# A nanobody against an ABM domain-containing protein, replacement by replacement

Target, a bacterial ABM domain-containing protein (the chain may be one domain of it): MPQATSLFTDIEAKVVGTSAVVVYSPSGKNRTRYPEGVVQIYASEDEARAHADPDKHMHAALASGPSRSSEGFKLFYLVRWLD

Starting binder, a nanobody (VHH) of 122 residues: QVQLQESGGGLVQAGDSLRLSCTTSGSTSSIVLLGWFRQAPGEEREFGASITYNGLTRYADSVKGRFTISRDNAKNTVYLQMNSLKAEDTAVYYCAALSWSATDPNDVFTYWGQGTQVTVSS

Backbone model:
């Protein structure tokens, strides 16, 4: 399957709408919703962890979304932090 | 409360450049994200670009490589540099600010400017 190796495992997570991400959050890991502008999607959890930088408030996570918001900006829902 | 005022719209020719500005005032310390949306006649308002205080940017695919969002924190101003304009870029451009709610950490508010018209003639 063209998505069968590490992508197959990641694709099953993405089928439920979950992505490995890095979140910019100066207030820390205290919220359940983040706008798409502070979220960067990566191909895998390992890649997200490699791009995290807590000193710059960049934290690796699993998140679902983005979903349309009535406020205009799309939002991600935090599933869990990876760091 | 956050107030937003756009400027810089106008009539230009296809291939031209135009720079929009948006000044912010009021309770700006709670702003998470500043951005630009646009709405063409008969269309839904669509996302164009966004920027965080520390400079993280995101662009809609339709404008990547042609538009650049930037900010000057000292002037409380966000800019949209629009290059290689096309007729399909004709729209009202809205500045937007997303802020965290002071009373519910899971809520957000989006504040909108009045919009500035950009018209690109072919």
């Amino acid at each position: 399957m063209p998505q069968a190796t590490s992508l197959f495992t990641d694709i099953e997570a993405k089928v439920v709408g979950t992505s490995a991400v890095v979140v910019y959050s100066p207030s820390g890991k205290n919220r359940t919703r983040y706008p798409e502008g502070v979220v960067q999607i990566y191909a895998s959890e390992d890649e997200a962890r490699a791009h995290a930088d807590p000193d710059k408030h960049m934290h690796a996570a699993l998140a679902s979304g983005p979903s349309r918001s009535s406020e205009g900006f799309k939002l991600f829902y935090l599933v869990r932090w990876l760091d | 409360q956050v107030q937003l005022q756009e400027s810089g719209g106008g009539l230009v020719q296809a291939g031209d450049s135009l720079r929009l500005s948006c000044t912010t005032s009021g309770s700006t310390s709670s702003i998470v994200l500043l951005g630009w949306f646009r709405q063409a006649p008969g269309e839904e308002r669509e996302f164009g670009a966004s920027i965080t205080y520390n400079g993280l940017t995101r662009y809609a695919d339709s404008v990547k490589g042609r538009f650049t969002i930037s900010r000057d924190n000292a002037k409380n101003t966000v800019y949209l540099q629009m290059n290689s304009l096309k007729a399909e870029d004709t729209a009202v451009y809205y500045c937007a600010a997303l802020s965290w709610s002071a009373t519910d950490p899971n809520d957000v508010f989006t504040y909108w400017g009045q919009g500035t018209q950009v018209t690109v003639s072919s």

Numbering is sequential along each chain, not an antibody scheme.

## The site and the starting contacts

The binder meets a surface made of strands and the loops between them. The target's strands supply Y24, Y34, P35, M58, G72 and F73, and its loops supply R31, T32, E36, G37, V38 and E71. It is a mixed surface: apolar and aromatic patches sit beside charged residues.

In CDR1, binder L33 packs against target P35, G37, V38 and F73. In CDR2, T52, N54 and L56 gather around Y24, L56 also reaches M58, and R58 lies against E36. In CDR3, A96 and L98 touch F73, W100 covers R31, Y34 and P35, N106 hydrogen-bonds to T32, and T110 hydrogen-bonds to the backbone of E71. Framework residues F37 and W112 add contacts at G72.

Every structure and every verdict on binding below is computed: a prediction model's reasonable guess, not a laboratory measurement. Each step is compared with the reference, meaning the best design so far.

## CDR2 over Y24, E36 and M58

Step 1 makes four replacements in the binder: V32I, S50D, L56R and F109I. Predicted binding is greatly reduced, and the reference stays. In the reference, L56 packs on target Y24 and M58, while V32 and S50 have only marginal contacts and F109 has none that lasts. The model cannot place the variant with confidence, so there are no new contacts to read. Charge at 50 and 56, beside largely apolar neighbors, may be part of the problem, but the four changes cannot be separated.

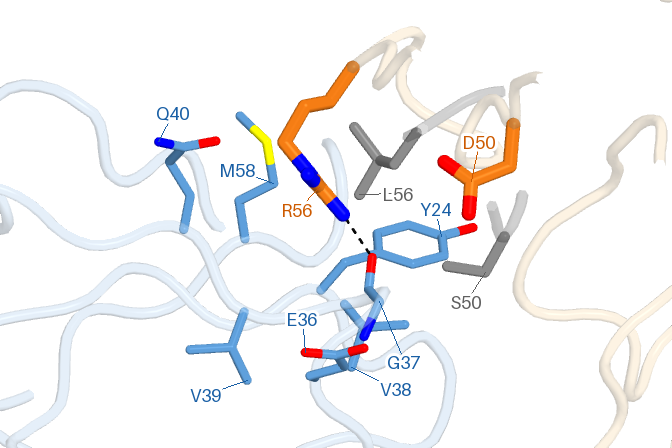
Binder replacements L56R and S50D near target Y24, G37, V38 and M58, with the old side chains gray, the new ones orange and the target blue. Each close-up shows one of several predicted models, with close polar atoms joined by dashes; the discussion ignores those that don't recur across predictions.

Step 2 combines T52L in CDR2 with P105Y in CDR3. Predicted binding is greatly reduced, and the reference is kept. Locally the new residues look busy: L52 holds target Y24 and adds V38, while Y105 packs on N30 and R31 and keeps its backbone hydrogen bond to R31. But the whole pose shifts. E44 gains a salt bridge with target R68, F47 reaches E36 and W100 reaches P26, while L33 loses P35, F37 loses G72 and L56 loses Y24. Those apolar losses may outweigh the gains, though the contacts do not settle it.

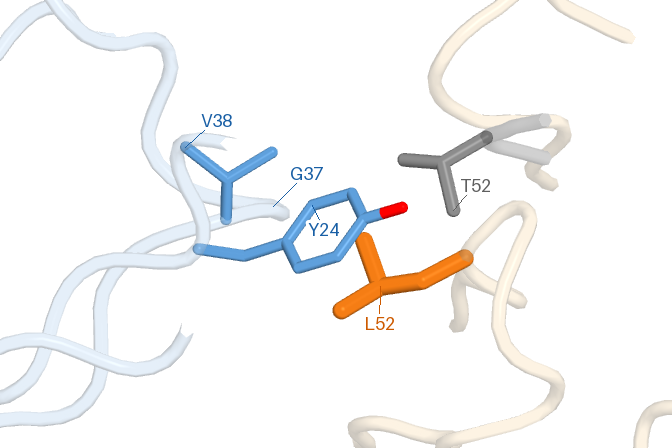
Binder replacement T52L near target Y24, G37 and V38.

Step 3 tests one replacement, L56Q. Predicted binding is greatly reduced, and the reference does not change. L56 had packed on target Y24 and M58; with Q56 the model finds no placement it trusts. Because nothing else changed, the loss belongs to this position. The likely reason is polarity: glutamine's amide is a poor substitute for an apolar side chain against a tyrosine and a methionine.

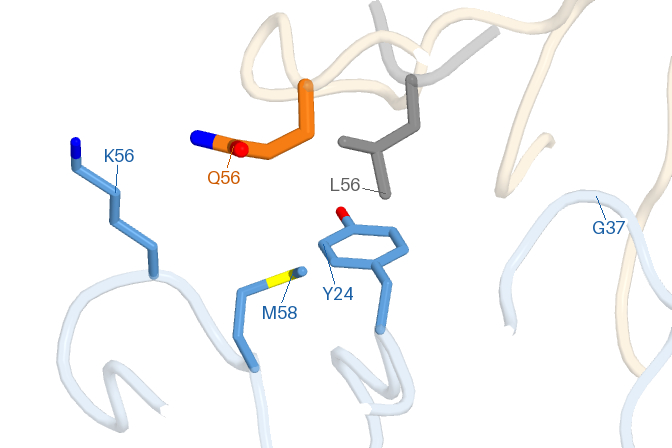
Binder replacement L56Q near target Y24, G37, K56 and M58.

Step 4 is also a single replacement, R58L, at the far end of CDR2. Predicted binding is improved, and the variant becomes the reference. R58 had packed on target E36; L58 keeps that contact and adds G37. Arginine's charge is opposite to that of E36, yet the model shows no salt bridge between them, so little seems to be given up. An apolar side chain probably suits this spot better.

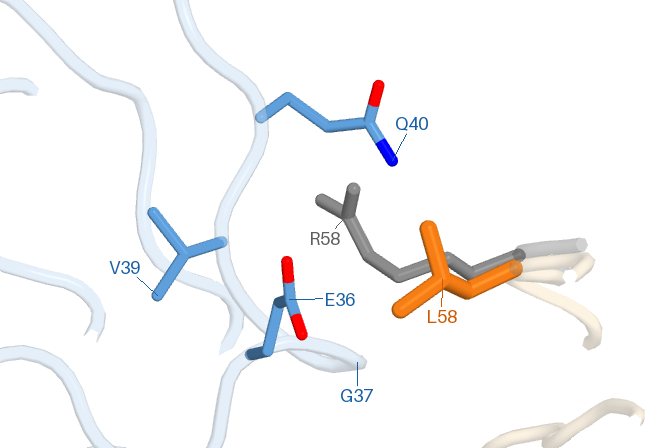
Binder replacement R58L near target E36, G37, V39 and Q40.

## CDR3 along R31 to R33, with CDR1 and CDR2 alongside

Step 5 brings T57W, L58V, N106R and T110L together. Predicted binding is greatly reduced, and the reference holds. There, N106 hydrogen-bonds to target T32 and its backbone bonds to R33, while T110 hydrogen-bonds to E71 and packs on E71 and F73. T57 has no steady contact. The variant has no reliable pose. R106 would put a positive charge close to target arginines, a plausible source of trouble, but the blame cannot be assigned among four changes.

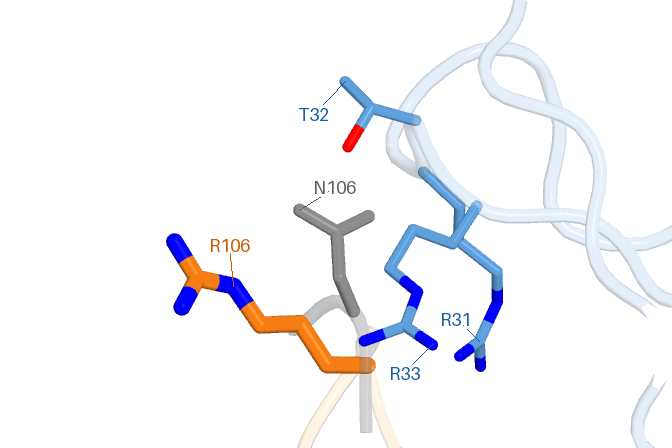
Binder replacement N106R near target R31, T32 and R33.

Step 6 applies S50D, T52N, L58F and W100R. Predicted binding is greatly reduced, so the reference remains. W100 had been a broad contact, packing on target R31, R33, Y34 and P35, while T52 sat on Y24 and L58 on E36 and G37. No dependable placement comes back. Swapping a large aromatic for a positive charge next to two arginines is an obvious suspect, though not an isolated one.

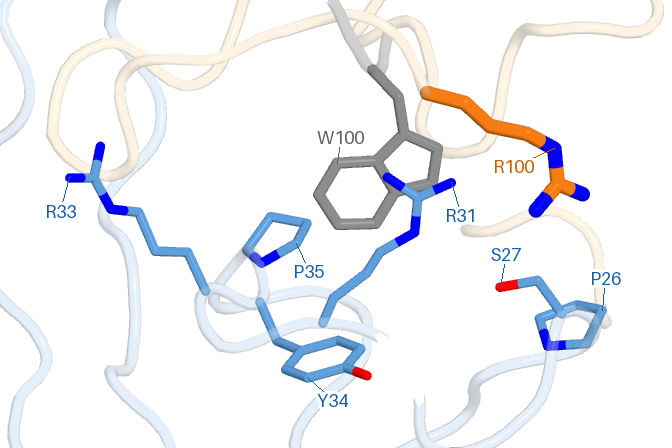
Binder replacement W100R near target R31, R33, Y34 and P35, with the variant laid onto the earlier design's pose.

Step 7 joins L33Y, L56S, A96L and A97L. Predicted binding is greatly reduced, and the reference stands. L33 had packed on target P35, G37, V38 and F73, L56 on Y24 and M58, and A96 on F73, with A97 only grazing F73. The model offers no trustworthy pose for the variant. S56 is small and polar where an apolar side chain had been, which may contribute; the larger residues at 96 and 97 may also be hard to fit.

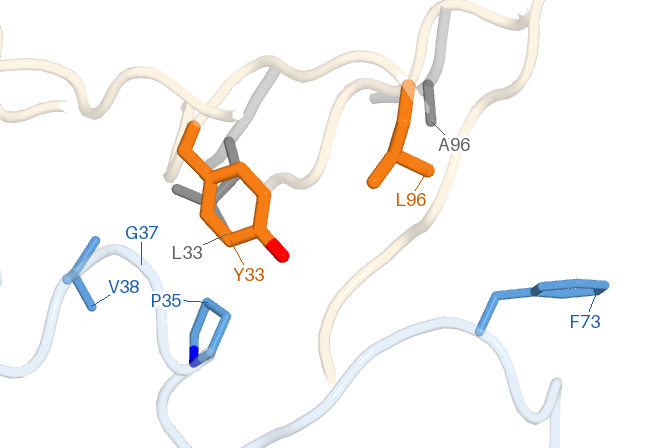
Binder replacements L33Y and A96L near target P35, G37, V38 and F73.

Step 8 introduces L58F, A97N, L98I and T110S. Predicted binding is improved, and this variant becomes the reference. F58 leaves target E36 but packs on G37, V38, V39 and M58. I98 keeps P35 and F73, N97 has no steady contact, and S110 hydrogen-bonds to E71 while still packing on F73. The pose shifts too: E44 forms a salt bridge with target R68 and the backbone of R45 bonds to R68, while L33 loses P35 and F73 and F37 loses G72. The broader apolar contact of F58 is a likely contributor, but the gain belongs to the set.

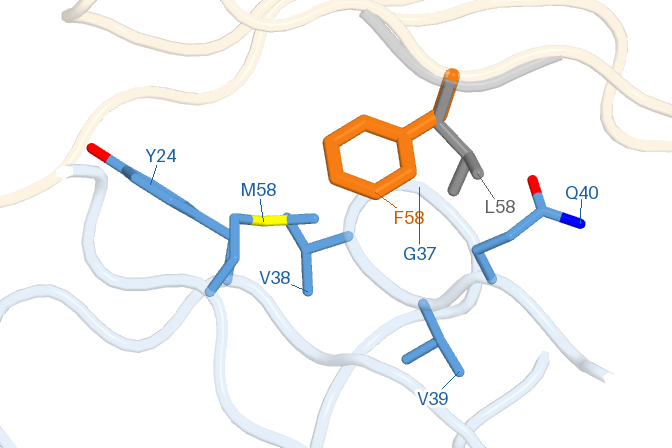
Binder replacement L58F near target G37, V38, V39 and M58, with the old binder laid onto the new pose.

Step 9 tries L33E, L56I, F58Y and S110T. Predicted binding is greatly reduced, and the reference is retained. In it, L33 packs on target G37 and V38, L56 on Y24, K56 and M58, and F58 on its four neighbors. The variant cannot be placed with confidence. E33 would set a negative charge against the apolar V38, a reasonable suspicion that the other three changes leave unproven.

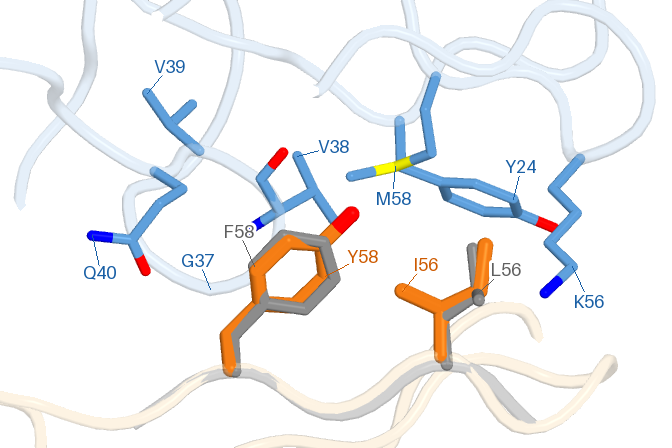
Binder replacements F58Y and L56I near target Y24, V38, K56 and M58, with the variant laid onto the earlier design's pose.

## Position 110 beside E71 and F73

Step 10 carries I31S, F58H, I98L and S110P. Predicted binding is greatly reduced, and the reference is unchanged. H58 gains a hydrogen bond to target E36 but gives up V38, V39 and M58. L98 moves from P35 and F73 to K74, and P110 loses the bond to E71 and nearly all contact with F73. S31, like I31, has no steady contact. In the shifted pose, T52 gains V38 and N106 packs on R33, while E44 and R45 let go of target R68. One polar bond at 58 probably does not repay the lost apolar packing, though the changes act together.

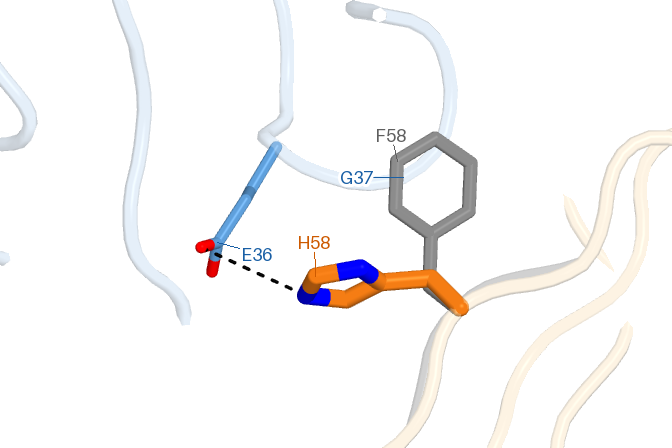
Binder replacement F58H near target E36 and G37, with the old binder laid onto the new pose.

Step 11 isolates S110K. Predicted binding is greatly reduced, and the reference remains in place. S110 had hydrogen-bonded to target E71 and packed on F73; K110 has no steady contact. Opposite charge might suggest a pairing with E71, but none appears in the model. The pose also moves: L33 trades G37 for Y24, I98 gains G37 and W100 gains P26, while F37 loses F73 and R45 loses its backbone bond to R68. The long, charged side chain probably fits poorly where a small hydroxyl residue sat.

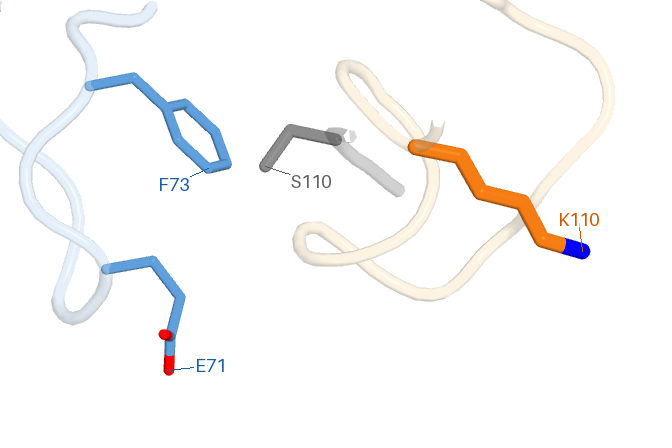
Binder replacement S110K near target E71 and F73.

## L33, I56 and the apolar patch

Step 12 pairs L33F with N54Q. Predicted binding is essentially unchanged, so the reference is not replaced. F33 packs on target P35 and G37 but drops V38, which V32 now touches. Q54 exchanges its packing on Y24 for a hydrogen bond to H57. Gains and losses may roughly cancel, and the pair does not show what either change does alone.

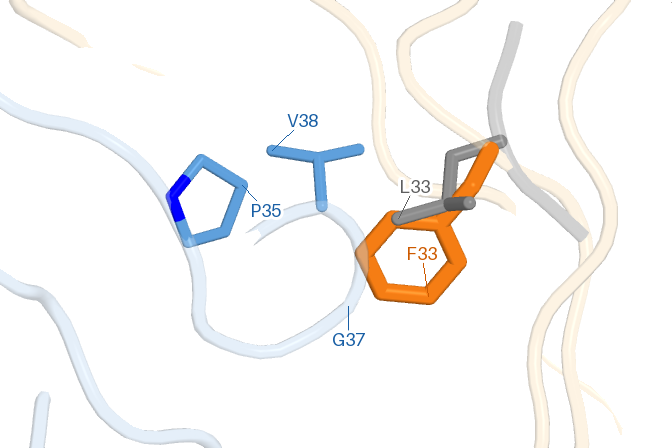
Binder replacement L33F near target P35, G37 and V38.

Step 13 pairs L56I with V108L. Predicted binding is improved, and the variant becomes the reference. I56 keeps target K56 and M58 but leaves Y24. L108 holds F73 and adds P35. W100 gains P26 and loses R33 and P35. The slightly larger apolar side chain at 108 may account for some of the gain, but the two changes were not separated. L56I had also appeared in step 9, so it was not necessarily at fault there.

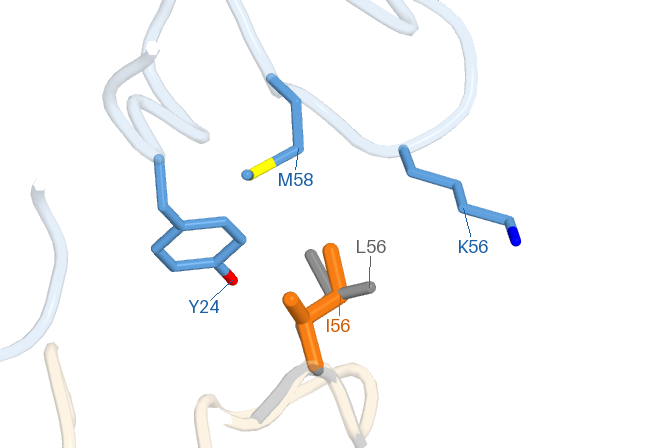
Binder replacement L56I near target Y24, K56 and M58.

## F58, N106 and D107 in the newer reference

Step 14 changes four residues: V32P, S50H, F58L and D107S. Predicted binding is greatly reduced, and the reference persists. F58 now packs on target G37, V38, V39, Q40 and M58, S50 hydrogen-bonds to the backbone of G37, V32 packs on P35 and V38, and D107 forms a salt bridge with R33. The variant has no confident placement. S107 is neutral and cannot keep that salt bridge, which may matter, but so may any of the others.

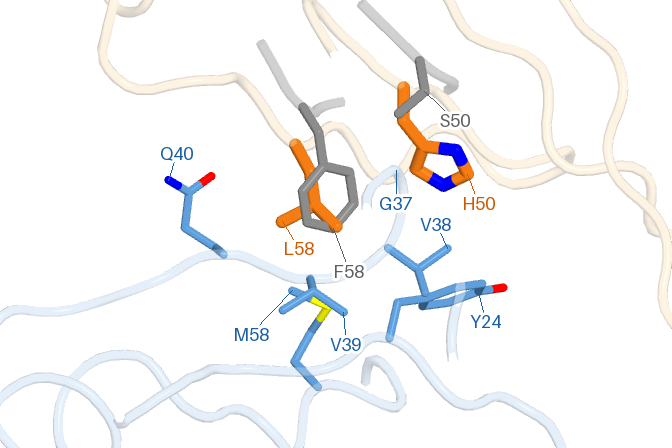
Binder replacements F58L and S50H near target Y24, G37, V38 and M58.

Step 15 groups F58Y, I98L, N106D and S110D. Predicted binding is greatly reduced, leaving the reference as it was. The positions had supplied the packing of F58, contact with target P35 and F73 from I98, the hydrogen bonds of N106 to T32 and R33, and the bond from S110 to E71. No pose can be trusted for the variant. D110 would bring a negative charge up to the negative E71, a likely but unisolated handicap.

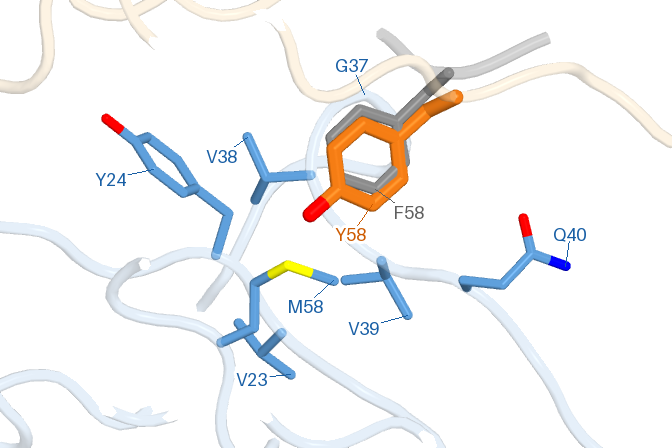
Binder replacement F58Y near target Y24, V38, V39 and M58.

Step 16 keeps to two of those changes, I98L and N106D. Predicted binding is greatly reduced, and the reference stays put. D106 loses its hydrogen bonds to target T32 and R33 and only grazes R33, despite the opposite charge. L98 has no steady contact, and S110 loses its bond to E71. The lost polar network probably weighs heavily, although L98 may share the cost.

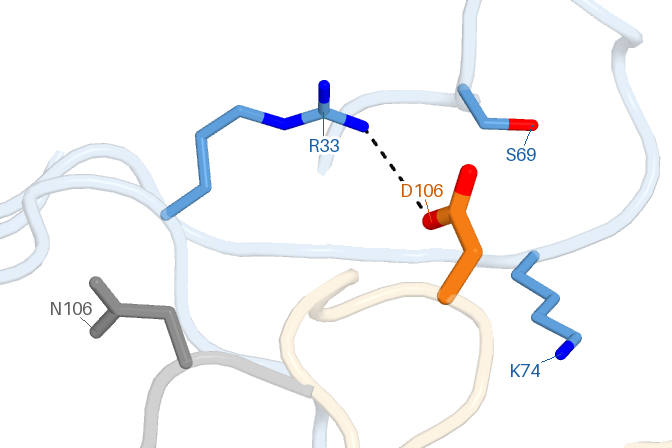
Binder replacement N106D near target R33, S69 and K74, with the old binder laid onto the new pose.

Step 17 isolates F58M. Predicted binding is greatly reduced, and the reference survives. The binder's new methionine still packs on target G37, V38, V39 and Q40 but loses the target's own M58. Elsewhere I56 loses K56 and L108 loses F73. Since methionine is also apolar, the aromatic ring itself seems to matter here. The few lost contacts do not fully explain so large a drop.

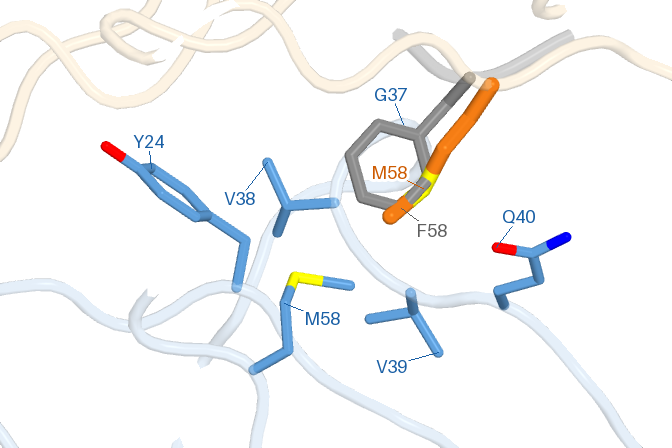
Binder replacement F58M near target G37, V38, V39, Q40 and M58.

Step 18 isolates L33Y. Predicted binding is reduced, plainly but less severely, and the reference is kept. Y33 holds target P35 and G37 and loses V38. F37 gains K74, R45 gains F73 and F58 gains Y24, while E44 loses its packing on R68, R45 its backbone bond to R68, and I98 its contact with P35. Tyrosine's hydroxyl may be unwelcome in this mostly apolar corner.

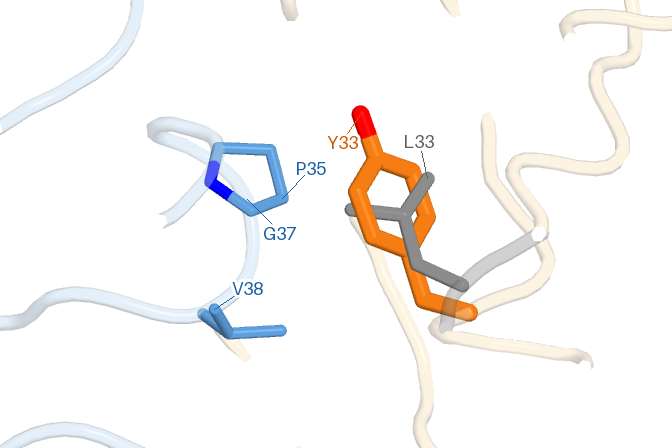
Binder replacement L33Y near target P35, G37 and V38.

Step 19 combines L33V, Y53K, F58Y and I98Y. Predicted binding is greatly reduced, and the reference is not displaced. Much of the local packing survives: V33 touches target Y24 and V38, Y58 loses only M58, and Y98 trades F73 for V38. K53, like Y53, barely meets Y24. V32 gains P26 and W112 gains F73. However, N54 loses Y24, D107 loses its salt bridge with R33 and S110 loses its bond to E71. Those lost polar links may explain part of the drop, with no single change to blame.

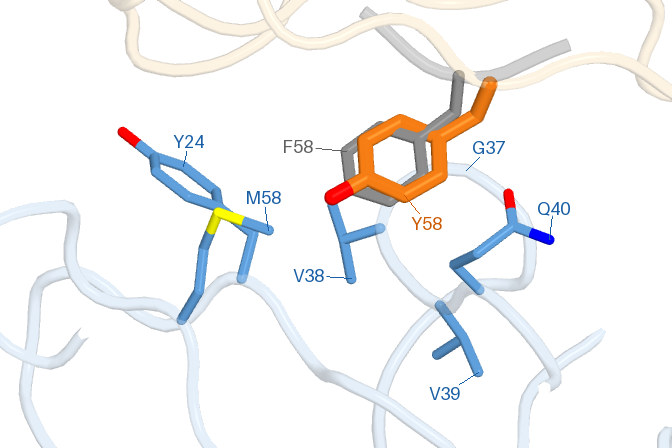
Binder replacement F58Y near target Y24, G37, V38, V39 and M58.

## The best design and what this target wants

The best design is the one from step 13. It differs from the start by L56I, R58F, A97N, L98I, V108L and T110S, and its predicted binding is greatly improved over the start.

Final binder: QVQLQESGGGLVQAGDSLRLSCTTSGSTSSIVLLGWFRQAPGEEREFGASITYNGITFYADSVKGRFTISRDNAKNTVYLQMNSLKAEDTAVYYCANISWSATDPNDLFSYWGQGTQVTVSS

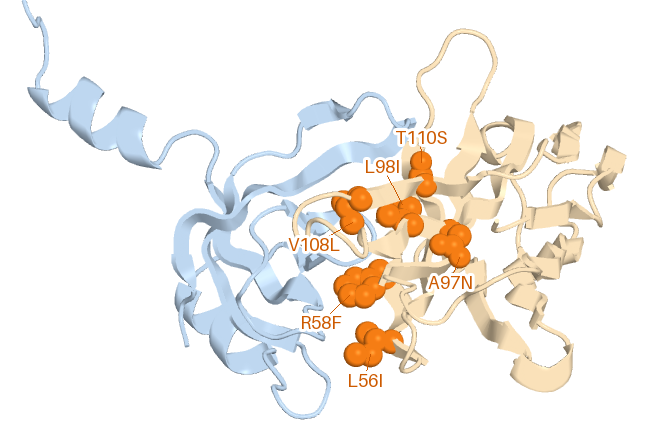
The whole final complex, target pale blue and binder pale orange, with the side chains that differ from the start as orange spheres.

The predictions favor an apolar core with polar links around it. Position 58 carries much of it: leucine improves on arginine, and phenylalanine, arriving with other changes, packs more widely over target G37, V38, V39, Q40 and M58. Methionine alone is costly there; tyrosine and histidine appear only in failing groups. Position 56 wants leucine or isoleucine near M58, and glutamine alone is costly. Position 33 favors leucine; phenylalanine is tolerated alongside N54Q, while tyrosine alone costs binding. At 108, leucine over P35 and F73 looks favorable, though it was tested only with L56I. At 98, both leucine and isoleucine occur in successful designs, but returning to leucine was never favorable in the groups tried.

Around that core, position 110 suits a small hydroxyl residue, serine or threonine, beside E71 and F73; lysine alone is strongly disfavored. N106 bonds to T32 and R33, D107 pairs with R33, and W100 spreads over P26, R31 and Y34. Keeping all three is the cautious choice, since their replacements failed only in company. E44 pairs with R68 but was never varied.

The predictions advise against polar or charged side chains at 56, added positive charge near R31 and R33, and judging a replacement by its local contacts alone: several variants kept or gained contacts and still fared worse.